Nanobody design against a Pseudomonas phage tail tube protein

Target, the phage tail tube protein: MGWQIKVVQGAVVKINGEKQTIPADQIREVQTVQIGKPAFKEDSETWSKGFKAETTLGLLVWEVTFSLDQSGADLENSCLASAPEGVEVVEGPKFELVECESDNG

Starting nanobody, numbered sequentially along its chain: QVQLQESGGGLVQPGGSLRLSCIASGRTEGVFRMGWFRQVPGKERTFVSGIRVFGGTAYYVNSVKGRFTISRDRAKNTVYLQMNSLKPEDTAVYYCAAADILTGDVYWGQGTQVTVSS

The predicted pose of the binder on its target:
């Protein structure tokens, strides 16, 4: 069984005080990081997937945490992981977990 | 690449306190978690405490809860571990670590010795 995390709503940011929208399709997945063992949490069943957006002042990066169990993945939270100086996130993106079966395409 | 520099280790009596520091430098834009691990000779490195770089959520292994406090100074790219009520079983080499969400890499410092004499 496969799954992915989809960006379903973009972000609203301020770049040097000016409000701008980053569309959902400009927020791109990076790799998944397991954060349980040995990374920085006692719990080994938690994973993080990064999402990035380019701005004129640098990268915005979000961390989306999720857990895996025998029934699949469960999305736990999302938070800002990194922001360049001069960029403020007014409203973060929204993420949804979407199942995709590899034989279904 | 990320470099980590620890400081603050030393010899202390049981019940005493130490404060460890870790300064991150280099390409830190992807570093999203920092923390401390410790290693006793002949054993593998084990997690002690971690902190989210953004937002500051802290994590601890059970044996140090209530005694150790992790914190960070965002402006200085520095993470601290305040270690109170130290016990002989806290004796170890303490390593700073940083996880990068953009590359998936984990970076390590050189280690600093903490010795709690009985």
């Amino acid at each position: 069984m496969g799954w992915q995390i989809k960006v379903v709503q973009g972000a609203v940011v301020k770049i040097n005080g000016e409000k701008q929208t980053i569309p959902a399709d400009q927020i791109r997945e990076v790799q998944t990081v397991q954060i349980g063992k040995p990374a920085f949490k006692e719990d080994s069943e938690t994973w993080s997937k990064g999402f990035k957006a380019e701005t004129t002042l640098g990268l915005l990066v979000w961390e989306v945490t999720f857990s895996l169990d025998q029934s699949g993945a469960d999305l736990e939270n999302s938070c800002l992981a990194s922001a360049p100086e001069g960029v403020e996130v007014v409203e973060g993106p929204k993420f949804e977990l979407v199942e995709c079966e590899s034989d279904n395409g | 690449q990320v470099q980590l520099q620890e400081s603050g280790g030393g010899l202390v009596q049981p019940g005493g306190s130490l404060r460890l520091s870790c300064i991150a430098s280099g390409r830190t834009e992807g570093v999203f978690r920092m923390g401390w691990f410790r290693q006793v000779p002949g054993k593998e490195r084990t997690f002690v405490s971690g902190i989210r770089v953004f937002g500051g959520t802290a994590y601890y292994v059970n044996s140090v809860k209530g005694r150790f406090t992790i914190s960070r100074d965002r402006a200085k790219n520095t993470v601290y571990l305040q270690m109170n009520s130290l016990k002989p079983e806290d004796t170890a080499v303490y390593y700073c670590a940083a996880a990068d969400i953009l590359t998936g890499d984990v970076y390590w410092g050189q280690g600093t010795q903490v010795t709690v004499s009985s």

All structures and binding changes here are computed predictions, and none has been checked by measurement.

Candidate 1. Two CDR1 positions change: Val31 to His and Arg33 to Lys. Val31 only grazes the target's Ala81, while Arg33 lies against target Phe40 and forms a salt bridge with target Glu63. The candidate ranks far worse than the starting design, which remains the running best. No reliable pose emerges, so either mutation could be responsible, although lysine keeps the positive charge.

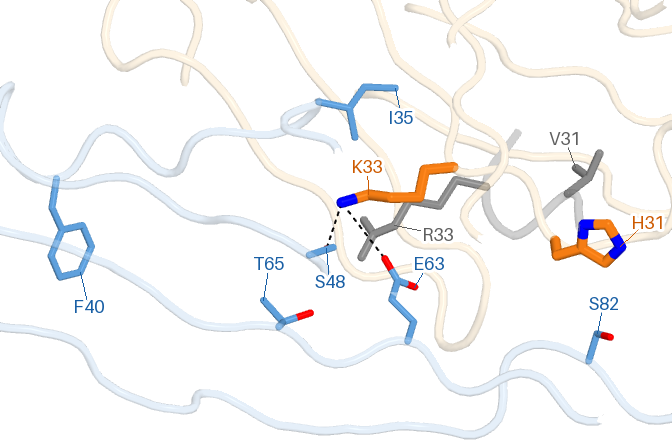
Arg33 to Lys and Val31 to His near target Phe40, Glu63 and Ser82, with old side chains gray, new ones orange and target residues blue. Here and below, any dashes link polar atoms that lie close in one sampled model; some don't hold up in repeat predictions, and the text doesn't count them.

Candidate 2. The mutations are Phe54 to Asn in CDR2 and Leu102 to Glu in CDR3. Phe54 rests on target Leu80 and Ala81. Leu102 covers target Val30 and Val61 and makes a backbone hydrogen bond to target Gln31. Predicted binding is sharply reduced. The pose is uncertain, but polar side chains probably suit these hydrophobic patches poorly.

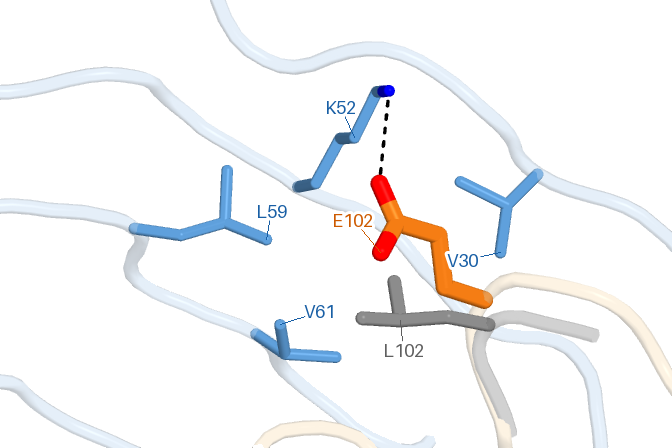
Leu102 to Glu beside target Val30, Leu59 and Val61.

Candidate 3. This combines Val31 to Arg, Arg33 to Asn and Leu102 to Met, at positions facing target Ala81, Phe40 and Glu63, and Val30 and Val61, respectively. It is predicted to bind much worse, and its placement is unresolved. Methionine is still hydrophobic, but its effect cannot be separated from that of moving a charge within CDR1.

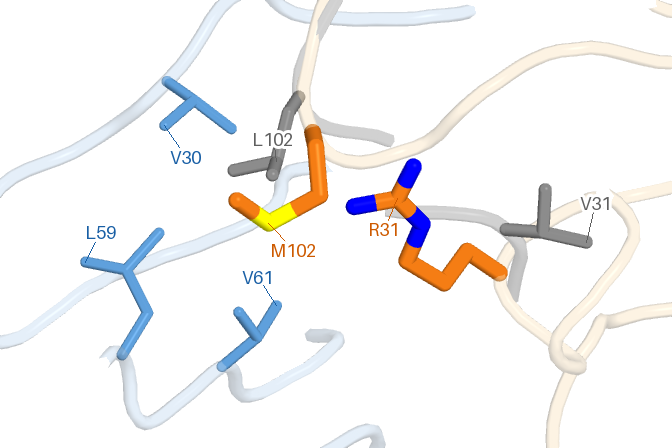
Leu102 to Met and Val31 to Arg, with target Val30, Leu59 and Val61.

Candidate 4. Phe54 to Trp enlarges the residue on target Leu80 and Ala81. Ile101 to Tyr enlarges the CDR3 residue that sits against target Lys49, Gly50 and Glu63. Together they are predicted to destabilize the complex greatly. With no dependable structure, crowding by the larger rings is only a possible explanation.

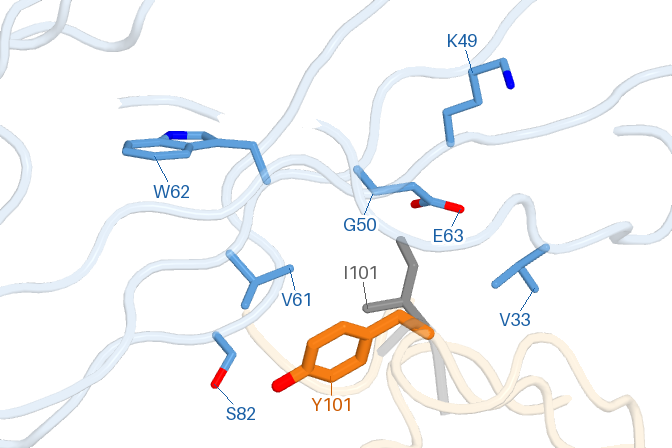
Ile101 to Tyr among target Lys49, Gly50, Val61 and Glu63.

Candidate 5. The mutations are Arg33 to Met, Tyr59 to Trp and Leu102 to Ser. Tyr59, in CDR2, leans on target Lys41; Arg33 meets target Phe40 and Glu63, and Leu102 the target's Val30 and Val61. The result ranks far worse, without a settled pose. Serine offers those valines little nonpolar surface, which may account for part of the loss.

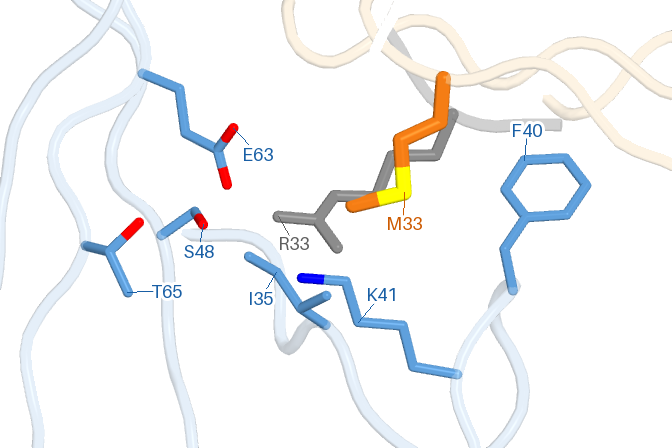
Arg33 to Met near target Ile35, Phe40 and Glu63.

Candidate 6. Leu102 to Pro and Thr103 to Ser alter adjacent CDR3 residues, both of which make backbone hydrogen bonds to target Gln31. Predicted binding is greatly reduced, and the binder cannot be placed with confidence. Proline has no amide hydrogen and restricts the backbone, so it may distort this stretch of the loop.

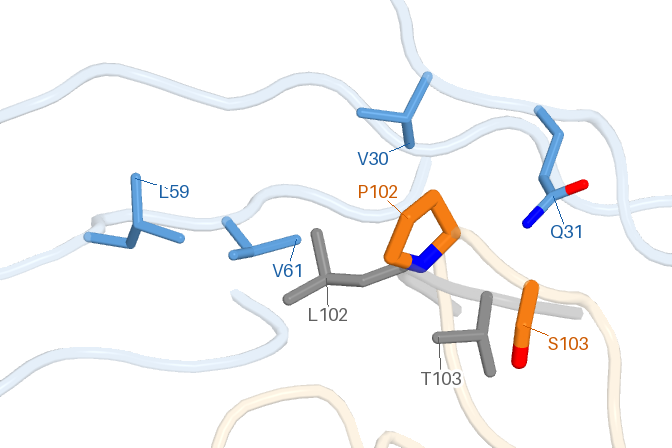
Leu102 to Pro and Thr103 to Ser, laid onto the earlier design's pose, with target Val30, Gln31 and Val61.

Candidate 7. Val31 to Leu lengthens the side chain that brushes target Ala81, and Thr103 to Phe puts a ring on a residue bonded through the backbone to target Gln31. This candidate ranks worse. Its pose is unreliable; neither position does much side-chain packing in the running best, so added bulk may have little to gain.

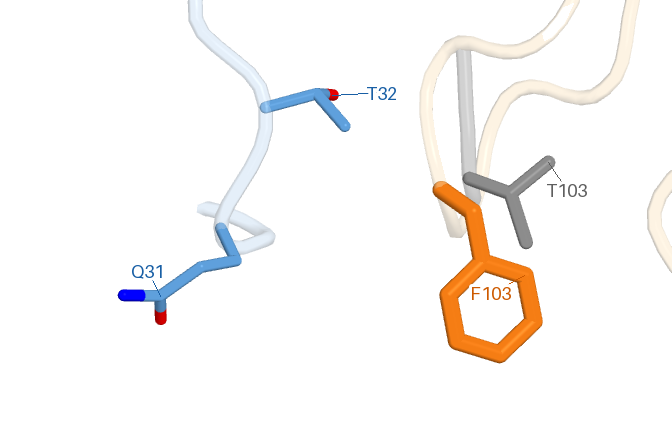
Thr103 to Phe beside target Gln31 and Thr32.

Candidate 8. Arg52 to Phe in CDR2 accompanies Ala99 to Trp and Val106 to Ile in CDR3. Arg52 forms a salt bridge with target Glu63, Ala99 contacts target Phe40, and Val106 just reaches the same ring. The set is predicted to bind worse and yields no trustworthy pose. Phenylalanine cannot pair with a carboxylate, which is one plausible cost.

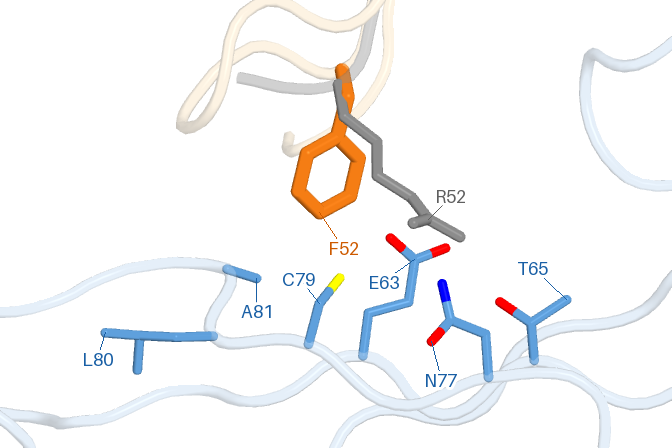
Arg52 to Phe near target Glu63, Cys79 and Leu80.

Candidate 9. Ile101 to Val trims the side chain against target Lys49, Gly50 and Glu63, while Leu102 to His places a polar ring at the position over target Val30 and Val61. The pair ranks far worse. Weaker hydrophobic packing by CDR3 is a reasonable guess, though the structure is too uncertain to show it.

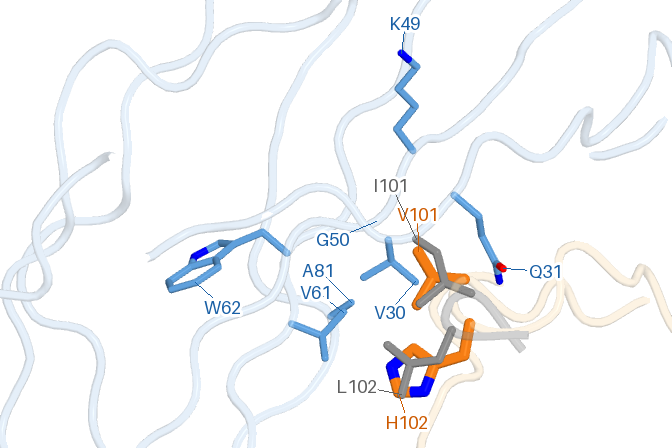
Ile101 to Val and Leu102 to His, with target Val30, Lys49, Gly50 and Val61.

Candidate 10. The mutations are Met34 to Asn in CDR1 and Asp100 to Gly in CDR3. The old residues make only glancing contact, with target Phe40 and Val33 respectively. Predicted binding is reduced, with no clear pose. Such light contacts explain little; asparagine may disturb a position that usually faces the nanobody's core, or glycine may loosen the loop.

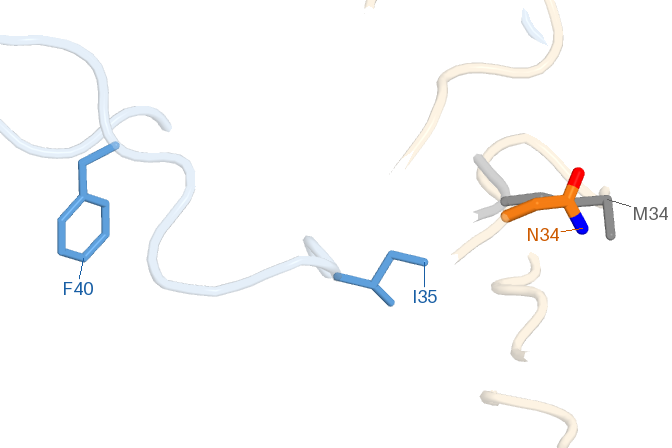
Met34 to Asn near target Ile35 and Phe40.

Candidate 11. Ala97 to Tyr changes a small residue at the base of CDR3 that contacts target Phe40. Ile101 to Arg changes the one against target Lys49, Gly50 and Glu63. A large destabilization of the complex is predicted, and the geometry is in doubt. Tyrosine may take up room that Phe40 needs, and arginine may fit poorly beside Lys49.

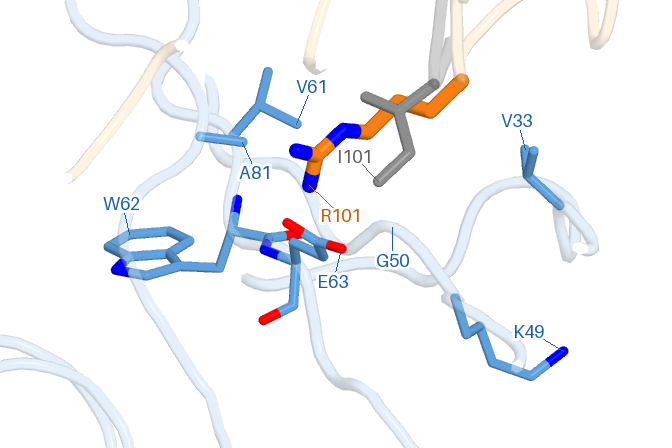
Ile101 to Arg, laid onto the earlier design's pose, with target Lys49, Gly50 and Glu63.

Candidate 12. Phe54 to Asn, over target Leu80 and Ala81, is now paired with Ile101 to Ala, over target Lys49, Gly50 and Glu63. The candidate is predicted to bind far worse. No firm pose is available, but both mutations remove nonpolar surface from packed positions, which is the likely cost.

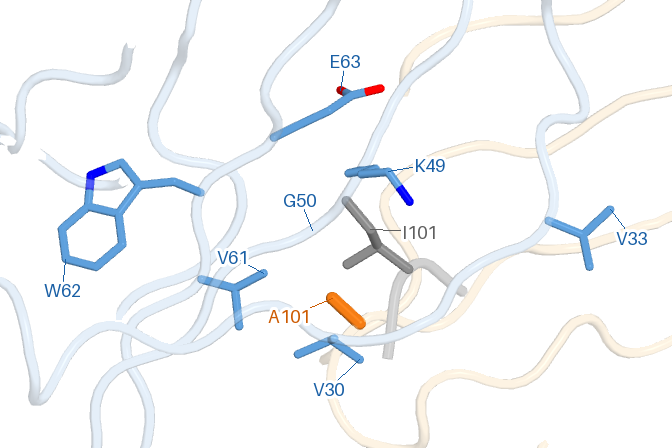
Ile101 to Ala facing target Lys49, Gly50 and Glu63.

Candidate 13. Tyr59 to Leu replaces the ring on target Lys41, and Gly104 to Val adds a side chain where CDR3 skims target Gln31 and Val33. It ranks worse and has no reliable placement, so the starting design is still the running best. Valine may restrict a backbone shape that glycine allows.

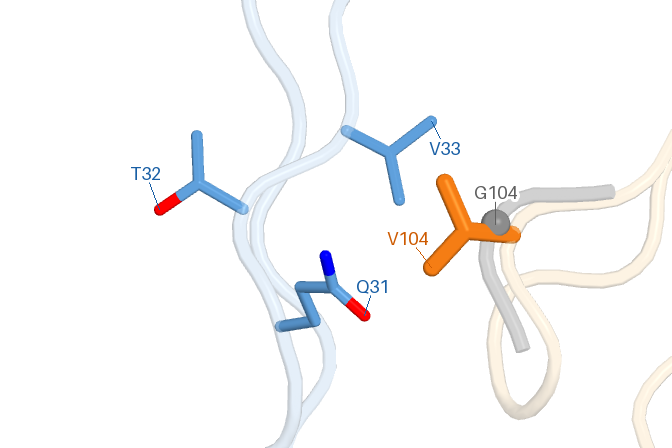
Gly104 to Val beside target Gln31, Thr32 and Val33.

Candidate 14. Two CDR3 residues change: Ala99 to Leu and Val106 to Asp. Ala99 contacts target Phe40, which Val106 touches only lightly. Predicted binding is improved, and this becomes the running best. Leu99 reaches target Ile35, Asp106 grazes target Lys37, and binder Phe32 gains contact with target Ala81, although Leu102 loses its backbone bond to target Gln31. Added hydrophobic packing and an acid near a lysine could each contribute.

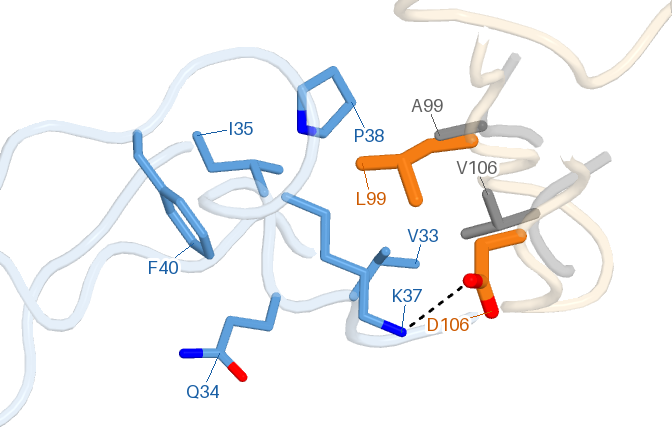
Ala99 to Leu and Val106 to Asp, with target Ile35, Lys37 and Phe40.

Candidate 15. The mutations are Phe32 to Ile in CDR1, Phe54 to Leu and Leu99 to Tyr. In the running best, Phe32 spans target Val33, Ile35, Ser48, Glu63 and Ala81; Phe54 covers target Leu80, Ala81 and Ala83; and Leu99 meets target Ile35. The candidate ranks far better and is carried forward. The pose shifts: Ile32 keeps target Glu63 and Ala81, Leu54 lies on target Leu80, Ala81 and Ser82, and Tyr99 settles against target Pro38 and Phe40. Binder Asp106 now contacts target Pro38 and Ala39 and hydrogen bonds to the Ala39 backbone, while Arg33 leaves target Ile35 and Arg52 leaves target Cys79. The smaller side chains may let CDR3 seat better against the Phe40 loop, but no mutation is tested alone.

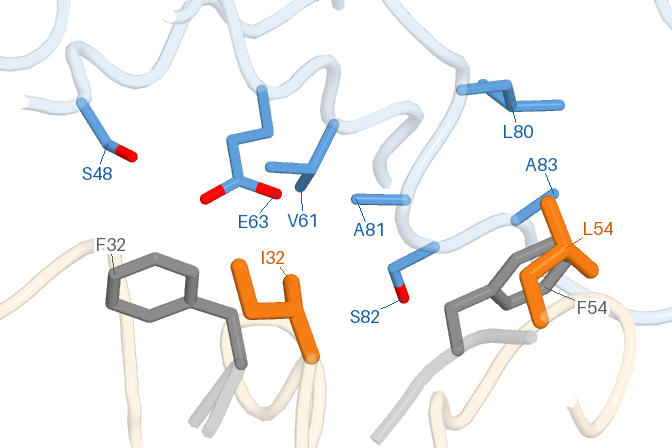
Phe32 to Ile and Phe54 to Leu, with target Glu63, Leu80, Ala81 and Ser82.

Candidate 16. Arg33 to Glu reverses the charge of a residue that lies on target Phe40 and pairs with target Glu63. Tyr59 to Phe removes a hydroxyl from a residue that now has no consistent target contact. The pair is predicted to stabilize the complex and becomes the running best. Glu33 stays on Phe40 without the salt bridge, Phe59 still makes no lasting contact, and binder Arg52 comes close to the like charge of target Lys41. These contacts do not explain the gain, but they suggest that the bridge from position 33 is dispensable in this pose.

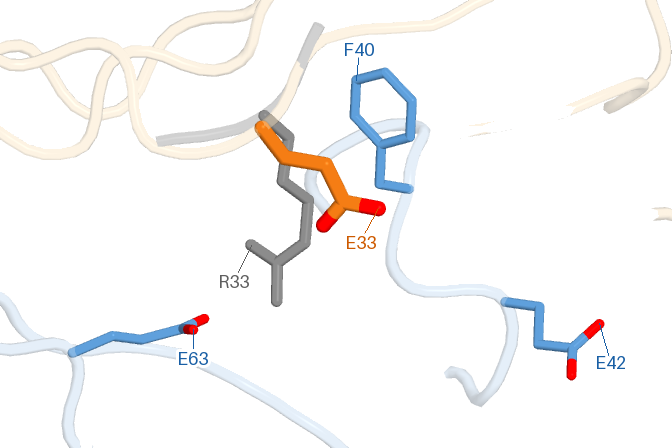
Arg33 to Glu near target Phe40, Glu42 and Glu63.

Candidate 17. Binder Val31 to Gln changes a residue that now brushes target Ser82, and Leu102 to Arg changes one now resting on target Val30 and Leu59. Predicted binding is much reduced, so both mutations are dropped. The pose is no longer dependable, though a charge on that hydrophobic patch is a likely liability.

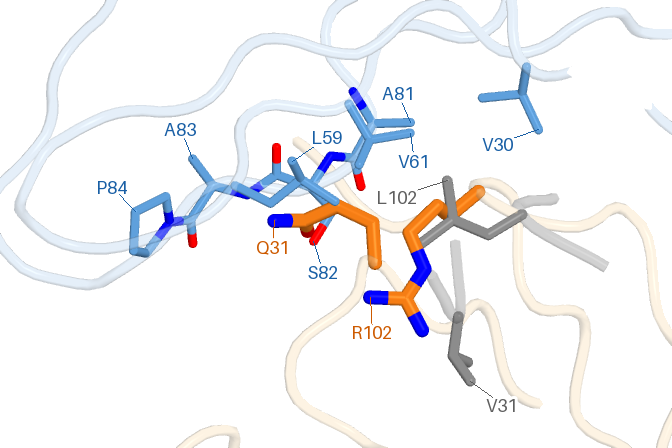
Leu102 to Arg and Val31 to Gln, laid onto the earlier design's pose, with target Val30, Leu59 and Ser82.

Candidate 18. Glu33 to Tyr and Met34 to Leu alter neighbors in CDR1, the first lying on target Phe40 and the second just touching it. Predicted binding is essentially unchanged, and the running best stays. Tyr33 contacts target Phe40, Lys41 and Glu63 and hydrogen bonds to Glu63, while Leu34 remains marginal. Binder Phe59 reaches target Phe40, and Arg52 moves away from target Lys41 and bonds to the target's Leu80 backbone. Framework Arg74, however, loses its bond to the backbone of target Ala83, so gains and losses may cancel.

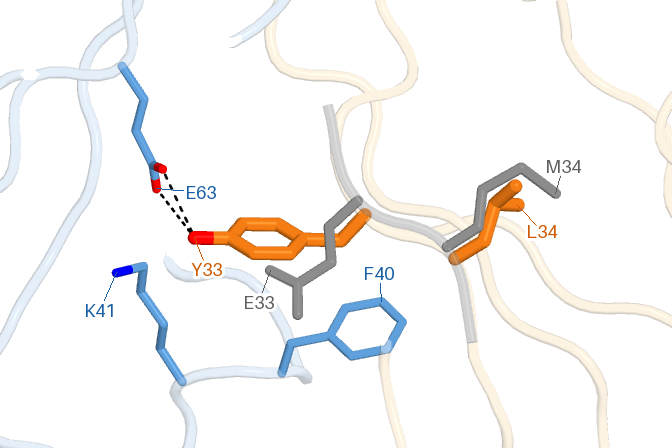
Glu33 to Tyr and Met34 to Leu, with target Phe40, Lys41 and Glu63.

The best design overall is candidate 16, which ranks far better than the start and has a confidently predicted interface. It carries Phe32 to Ile, Arg33 to Glu, Phe54 to Leu, Tyr59 to Phe, Ala99 to Tyr and Val106 to Asp.

Final nanobody: QVQLQESGGGLVQPGGSLRLSCIASGRTEGVIEMGWFRQVPGKERTFVSGIRVLGGTAFYVNSVKGRFTISRDRAKNTVYLQMNSLKPEDTAVYYCAAYDILTGDDYWGQGTQVTVSS

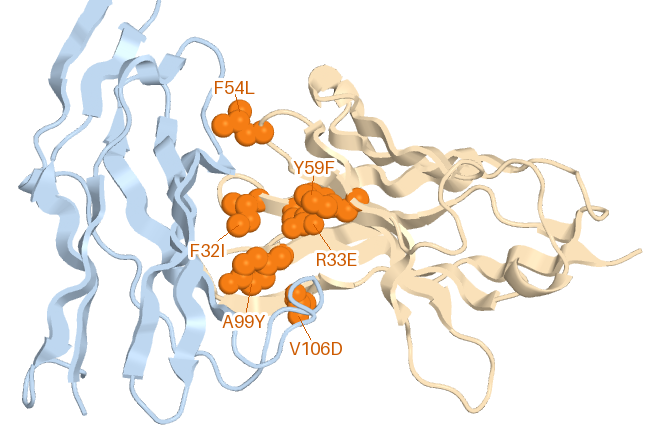
The whole final complex, with the target pale blue, the binder pale orange and side chains that differ from the start as orange spheres.

The predictions favor a binder that wraps the target's Pro38 to Phe40 loop in mostly aromatic and small residues: Phe37, Phe47, Ala97, Tyr99 and Trp108, with Asp106 bonding to the target's Ala39 backbone. On the target's strands they favor medium aliphatic side chains: Ile32 on Glu63 and Ala81, Leu54 on Leu80 to Ser82, and Ile101 on Lys49, Gly50 and Glu63. Binder Leu102 covers target Val30 and Leu59. Binder Arg52 supplies the salt bridge to target Glu63, while Glu29 and Arg74 make backbone hydrogen bonds with target Ser82 and Ala83. Binder position 33 needs no positive charge in the final pose, where glutamate and tyrosine both fit.

The predictions argue against replacing binder Ile101, Leu102 or Val31, since every candidate that does so ranks worse, and against asparagine or tryptophan at position 54. Each of these mutations comes with others, so the warnings rest on patterns across candidates and not on isolated effects.